# Mutating a nanobody against a streptococcal acetyltransferase

The target is a GNAT family acetyltransferase from Streptococcus. Its site spans helices, strands and loops, mixing hydrophobic side chains with polar and charged ones.

Target sequence: MAEKEVLFEEAQSSDAAQLVDFLAQVTAETDLISQTGPALTEAEMTNFLLKQAENQRAICLLAKLDSQVIGTLNVVACQKDGNWFGDLFLVVGRAYWGYGIGQTLLEMVLDWAETMQTLDGLILTVQVRNKRALHIYQKFGFNIDSLQQAALVNRENNTLDVYTMSRLIK

Starting nanobody: EVQLVESGGGLVQPGGSLTLSCAASGFTFSIYSMAWYRQAPGKKRELVAGVDSNGNTYYMDSVKGRFTISRDNAKNSVYLQMNSLRAEDTAVYYCAAYNFMVLSRLYWGQGTLVTVSS

None of these binders has been made or tested; all structures and binding effects are predictions. Numbering is sequential along each chain, not an antibody scheme, and residues belong to the binder unless marked as the target's.

Initially, M101 in the CDR3 loop lies against target L19, L23, M45, F48 and N74, while I31 in CDR1 meets target F48, K51 and V76. Each variant is built on, and compared with, the best design so far.

## L103→G and L106→Q

Q: Do L103→G and L106→Q leave binding intact?

A: Yes, and predicted binding improves, so both carry forward. In CDR3, position 103 trades packing against target I33 and F89 for backbone hydrogen bonds to target D87 and T125. Q106 adds a hydrogen bond to target T36. Either glycine's flexibility or glutamine's amide could be helping.

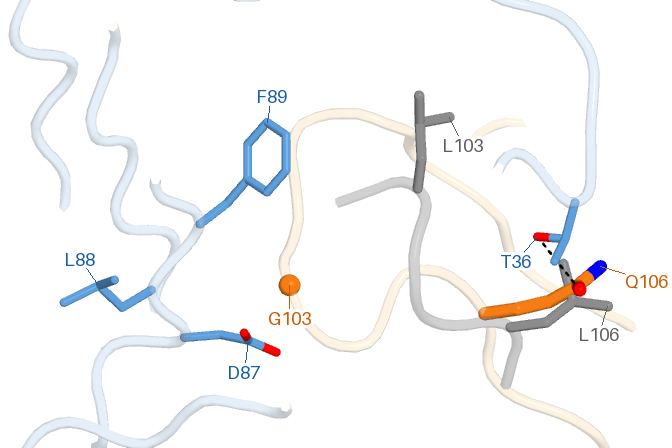
L103→G and L106→Q near target T36, D87 and F89, with the old binder overlaid on the new pose, old side chains gray, new ones orange and target residues blue. In every panel, a dashed line is a polar contact in that particular model; the text goes by what most predictions agree on, which may be fewer bonds.

## F27→Y and Y98→Q

Q: Do F27→Y and Y98→Q weaken or strengthen the grip?

A: They weaken the predicted grip. Position 27 in CDR1 only grazes the target either way. In CDR3, Q98 keeps target T36 and G37 but loses target P38, perhaps because proline favors an aromatic partner.

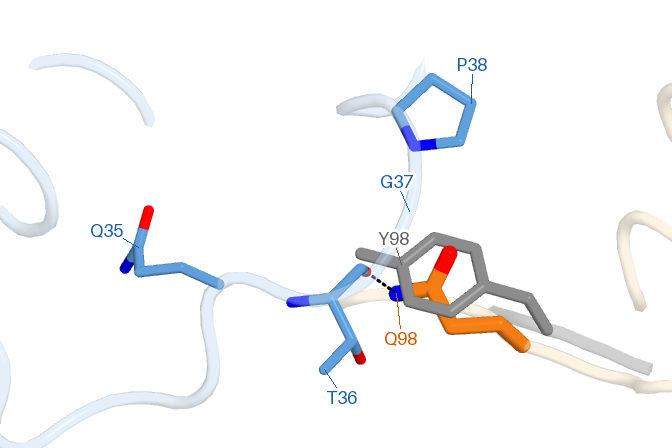
Y98→Q beside target T36, G37 and P38.

## G26→L, D52→E, Y58→V and R105→I

Q: With G26→L, D52→E, Y58→V and R105→I, would you call the binder stronger or weaker?

A: Far weaker, by prediction. Previously, G26 paired backbones with target Q79, D52 touched target E44, and R105 engaged target S34 and F89. The variant cannot be placed reliably, so contacts cannot identify the cause.

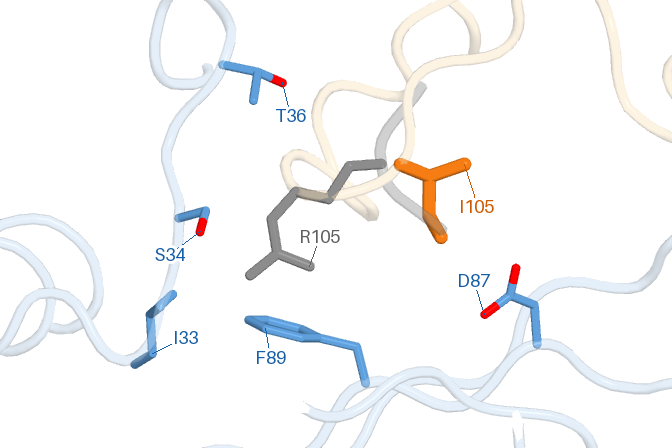
R105→I overlaid on the earlier pose, near target S34, D87 and F89.

## Y32→M and G103→Y

Q: Does the variant with Y32→M and G103→Y lose or gain affinity?

A: It loses a great deal of predicted affinity, and its placement is uncertain. Y32 only brushed target V76, whereas the G103 backbone bonded to target D87 and T125. A tyrosine ring may crowd that arrangement.

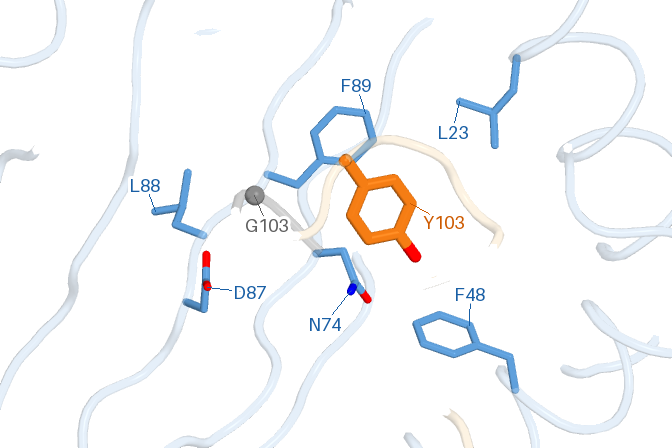
G103→Y overlaid on the earlier pose, near target N74, D87 and F89.

## D52→Y, F100→Y, M101→Y and R105→M

Q: Weaker or stronger: the binder with D52→Y, F100→Y, M101→Y and R105→M?

A: Weaker, as modelled, and the binder shifts. Y101 leaves target L19, M45 and F48 for the loop around target P38, while Y100 loses target L23. Y52 escapes a like-charge pairing with target E44 and M105 gains contacts around target D87, apparently without compensating.

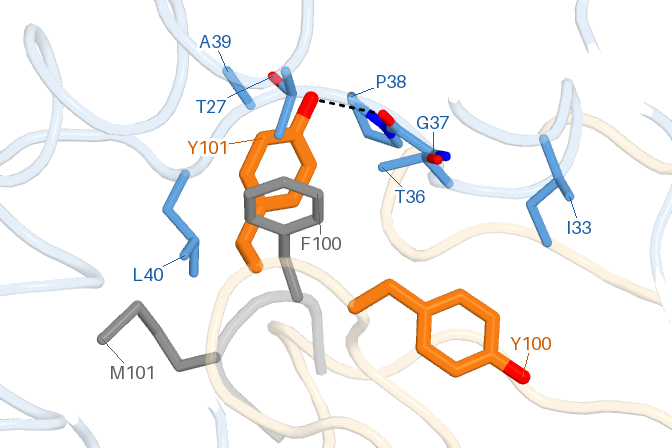
M101→Y and F100→Y near target T27, I33, T36 and P38.

## S33→R and F100→I

Q: Do S33→R and F100→I weaken or strengthen the association?

A: They strengthen the predicted association, and both are kept. In CDR1, serine hardly reached target E44; the long, positive arginine forms a salt bridge with it and hydrogen bonds to the backbone of target P38 and A39. Position 100 stays hydrophobic, moving from target L23, I33 and Q35 to target L40.

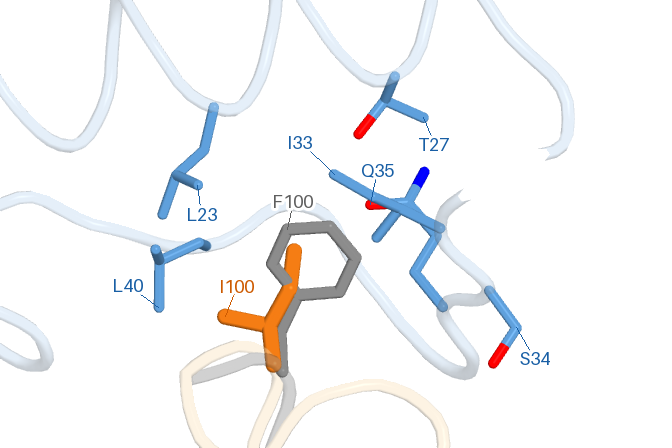
F100→I near target L23, I33 and L40.

## Y32→F and Y98→K

Q: Do Y32→F and Y98→K leave binding intact?

A: Yes, predicted binding is essentially untouched; neither is adopted. F32 rests more fully on target V76, and position 98 switches its hydrogen bond from target S34 to target Q35. Gains and losses elsewhere may cancel.

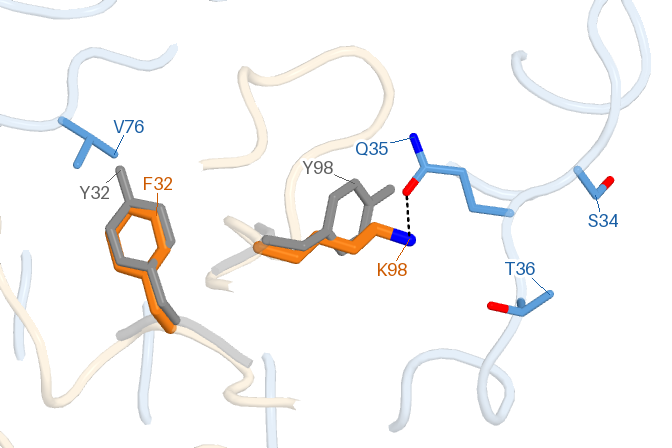
Y98→K and Y32→F with target S34, Q35 and V76.

## R33→S, I100→D, G103→P and R105→S

Q: Do R33→S, I100→D, G103→P and R105→S loosen or tighten the grip?

A: They greatly loosen the predicted grip. The salt bridge to target E44 becomes a hydrogen bond, and D100 puts a charge against hydrophobic target L40. These costs may outweigh P103 meeting target F89 and S105 bonding to target D87.

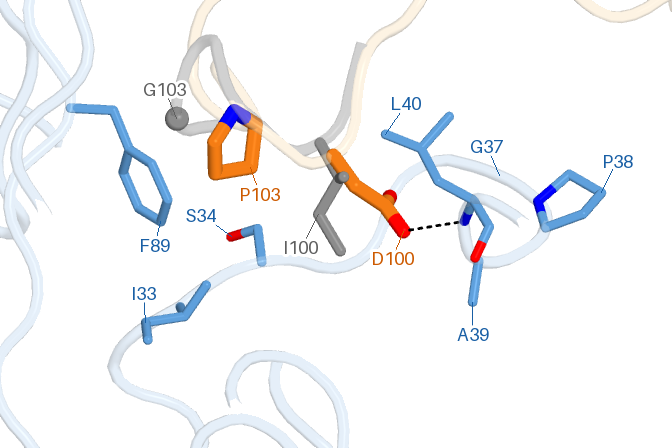
I100→D and G103→P near target A39, L40 and F89.

## S30→T and R33→E

Q: Would S30→T and R33→E make a stronger or weaker binder?

A: A far weaker one is predicted. Position 30 still only skims target N47 and K51. E33 loses the bonds to the target backbone and faces target E44 with a like charge, making it the likelier cause.

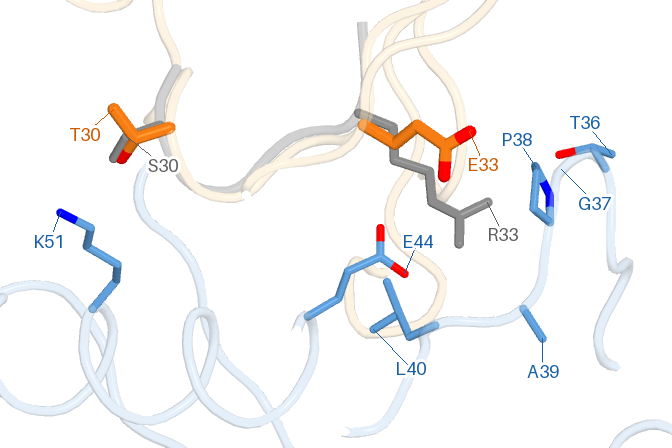
R33→E and S30→T near target P38, E44 and K51.

## N54→D and M101→L

Q: Is affinity lost or gained with N54→D and M101→L?

A: Predicted affinity falls sharply. In CDR2, position 54 moves its hydrogen bond from target A43 to target N47. L101 loses target L19 and the backbone bond to target N74. Branched leucine may lack methionine's reach, though the added negative charge could also matter.

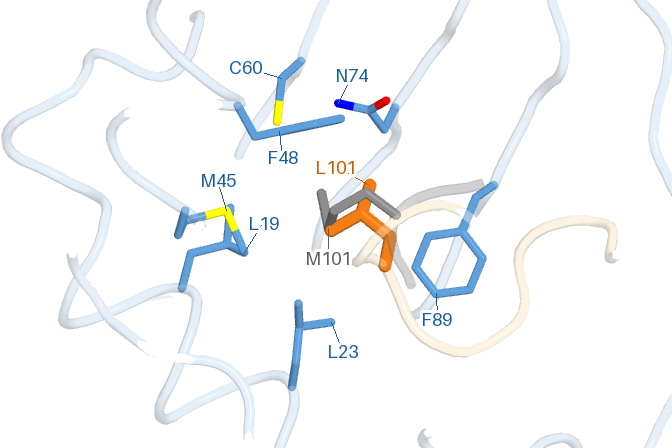
M101→L among target L19, M45, F48 and N74.

## S30→W and I31→Q

Q: Weaker or stronger: the binder with S30→W and I31→Q?

A: Much weaker, as computed. W30 leans on target K51, while Q31 gives up target K51 and V76 and bonds to target Q52. A polar amide probably suits this patch less well than isoleucine does.

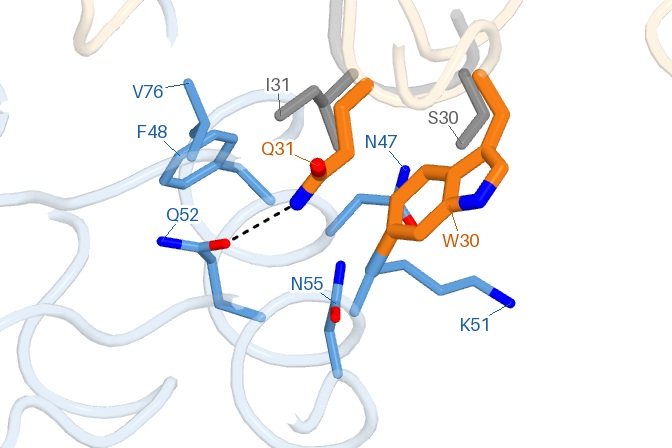
I31→Q and S30→W near target F48, K51, Q52 and V76.

## G26→H, S30→D, M101→F and Y107→R

Q: Do G26→H, S30→D, M101→F and Y107→R weaken or strengthen the association?

A: They weaken the modelled association, despite a salt bridge from D30 to target K51. H26 still touches target Q79 but loses the backbone pairing. F101 keeps methionine's neighbors without its backbone bond to target N74, and R107 finds no lasting partner. The lost backbone bonds may contribute.

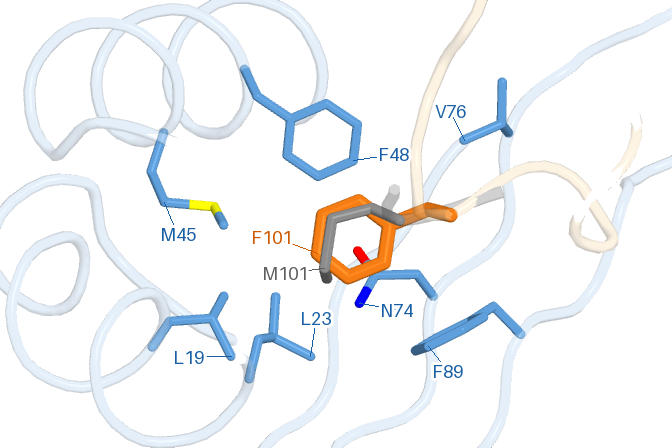
M101→F among target L19, L23, F48 and N74.

## R33→Y, I100→Y, M101→F and R105→H

Q: Do R33→Y, I100→Y, M101→F and R105→H leave binding intact?

A: No, they severely impair predicted binding. Y33 cannot form the salt bridge with target E44, Y100 moves from target L40 to target L23, and F101 loses target L19 and F89. Position 105 remains peripheral. Lost charge pairing and bulky rings are both plausible causes.

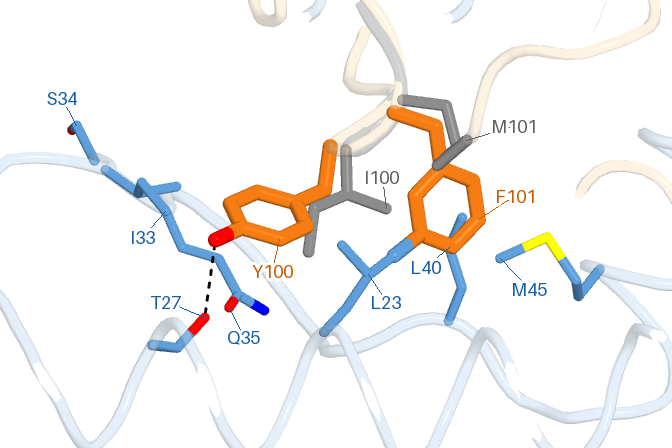
M101→F and I100→Y near target L23, L40 and M45.

## S53→N, V102→I, G103→L and R105→I

Q: Do S53→N, V102→I, G103→L and R105→I weaken or strengthen the grip?

A: They strengthen the predicted grip, and all carry forward. In CDR2, serine bonded only to target N47; asparagine's longer side chain also reaches the backbone of target E44. Position 102 moves from target V76 and D87 to target F89, and I105 makes no stable contact. Leucine returns at 103, now against target L23 and L40, suggesting that its value depends on its neighbors.

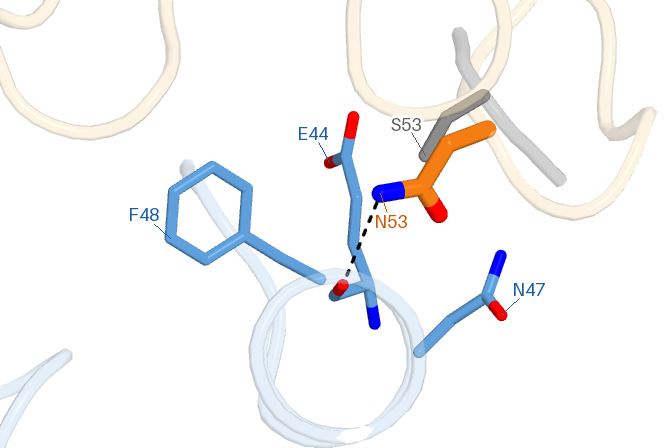
S53→N beside target E44, N47 and F48.

## N53→S and I100→D

Q: With N53→S and I100→D, would you call the binder stronger or weaker?

A: Far weaker, by prediction. S53 keeps only a hydrogen bond to target N47. D100 loses target M45 and F48 and brings negative charge near target E44, so repulsion probably compounds the lost packing.

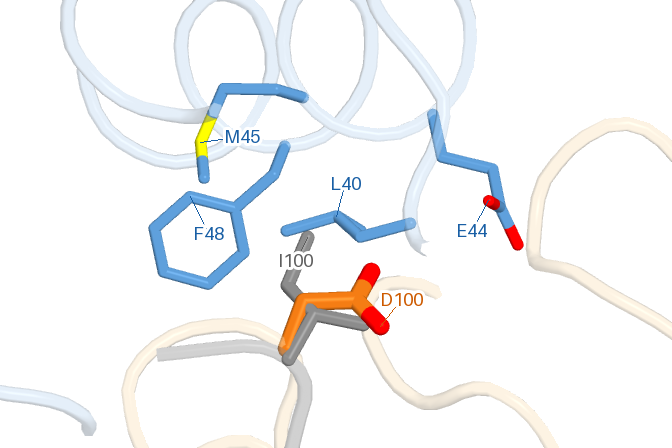
I100→D among target L40, E44, M45 and F48.

## I31→L and Y32→G

Q: Does the variant with I31→L and Y32→G lose or gain affinity?

A: Neither: predicted affinity is comparable, and the best design so far stands. Leucine preserves the packing against target F48, K51 and V76, while glycine sacrifices only a glancing contact with target V76.

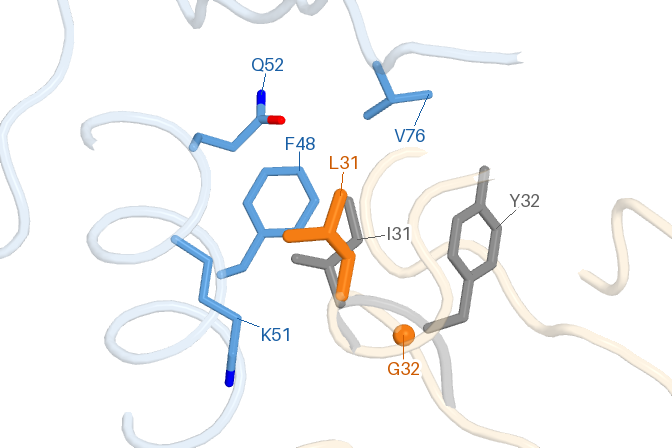
I31→L and Y32→G near target F48, K51 and V76.

## N53→K and I102→E

Q: Do N53→K and I102→E weaken or strengthen the association?

A: They greatly weaken the predicted association. No dependable placement emerges, so explanations are tentative: lysine may disrupt asparagine's bonds to target E44 and N47, and glutamate may suit hydrophobic target F89 poorly.

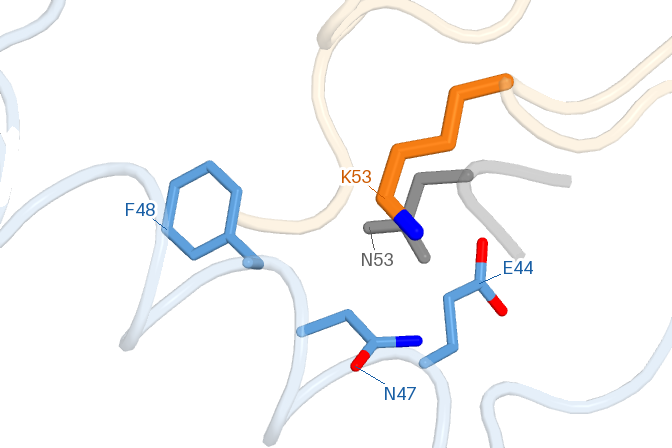
N53→K overlaid on the earlier pose, near target E44, N47 and F48.

## What this target wants

The best design overall carries S33→R, S53→N, F100→I, V102→I, R105→I and L106→Q. It is predicted to bind far better than the start, with a confidently modelled interface.

Its sequence: EVQLVESGGGLVQPGGSLTLSCAASGFTFSIYRMAWYRQAPGKKRELVAGVDNNGNTYYMDSVKGRFTISRDNAKNSVYLQMNSLRAEDTAVYYCAAYNIMILSIQYWGQGTLVTVSS

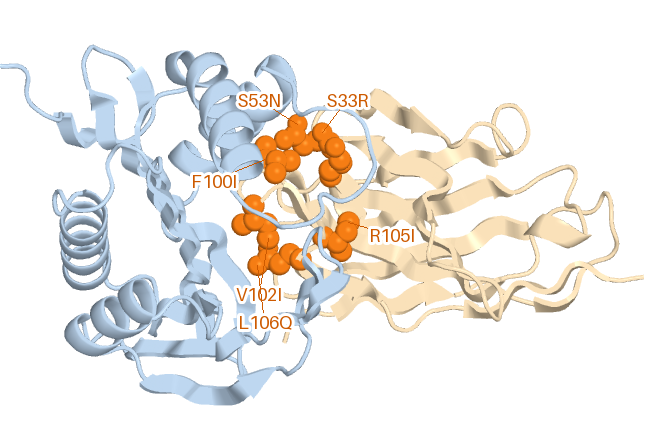
The whole complex, with the target pale blue, the binder pale orange and side chains that differ from the start as orange spheres.

Every variant combines mutations, so individual preferences are inferred. The predictions favor a hydrophobic, aliphatic CDR3: I100 against target L40, M45 and F48, flexible M101 reaching target L19, I102 on target F89, and L103 on target L23 and L40. In CDR1, isoleucine or leucine at 31 covers target F48 and V76.

Around this core, they favor positive R33 opposite target E44, an amide at 53 bonding to target E44 and N47, and G26 pairing backbones with target Q79. Polar Q106 ends up bonded to target D87.

They disfavor variants that replace R33, N53 or M101, put acids at 100 or 102, place tyrosine at 100 or 103, or make position 31 polar.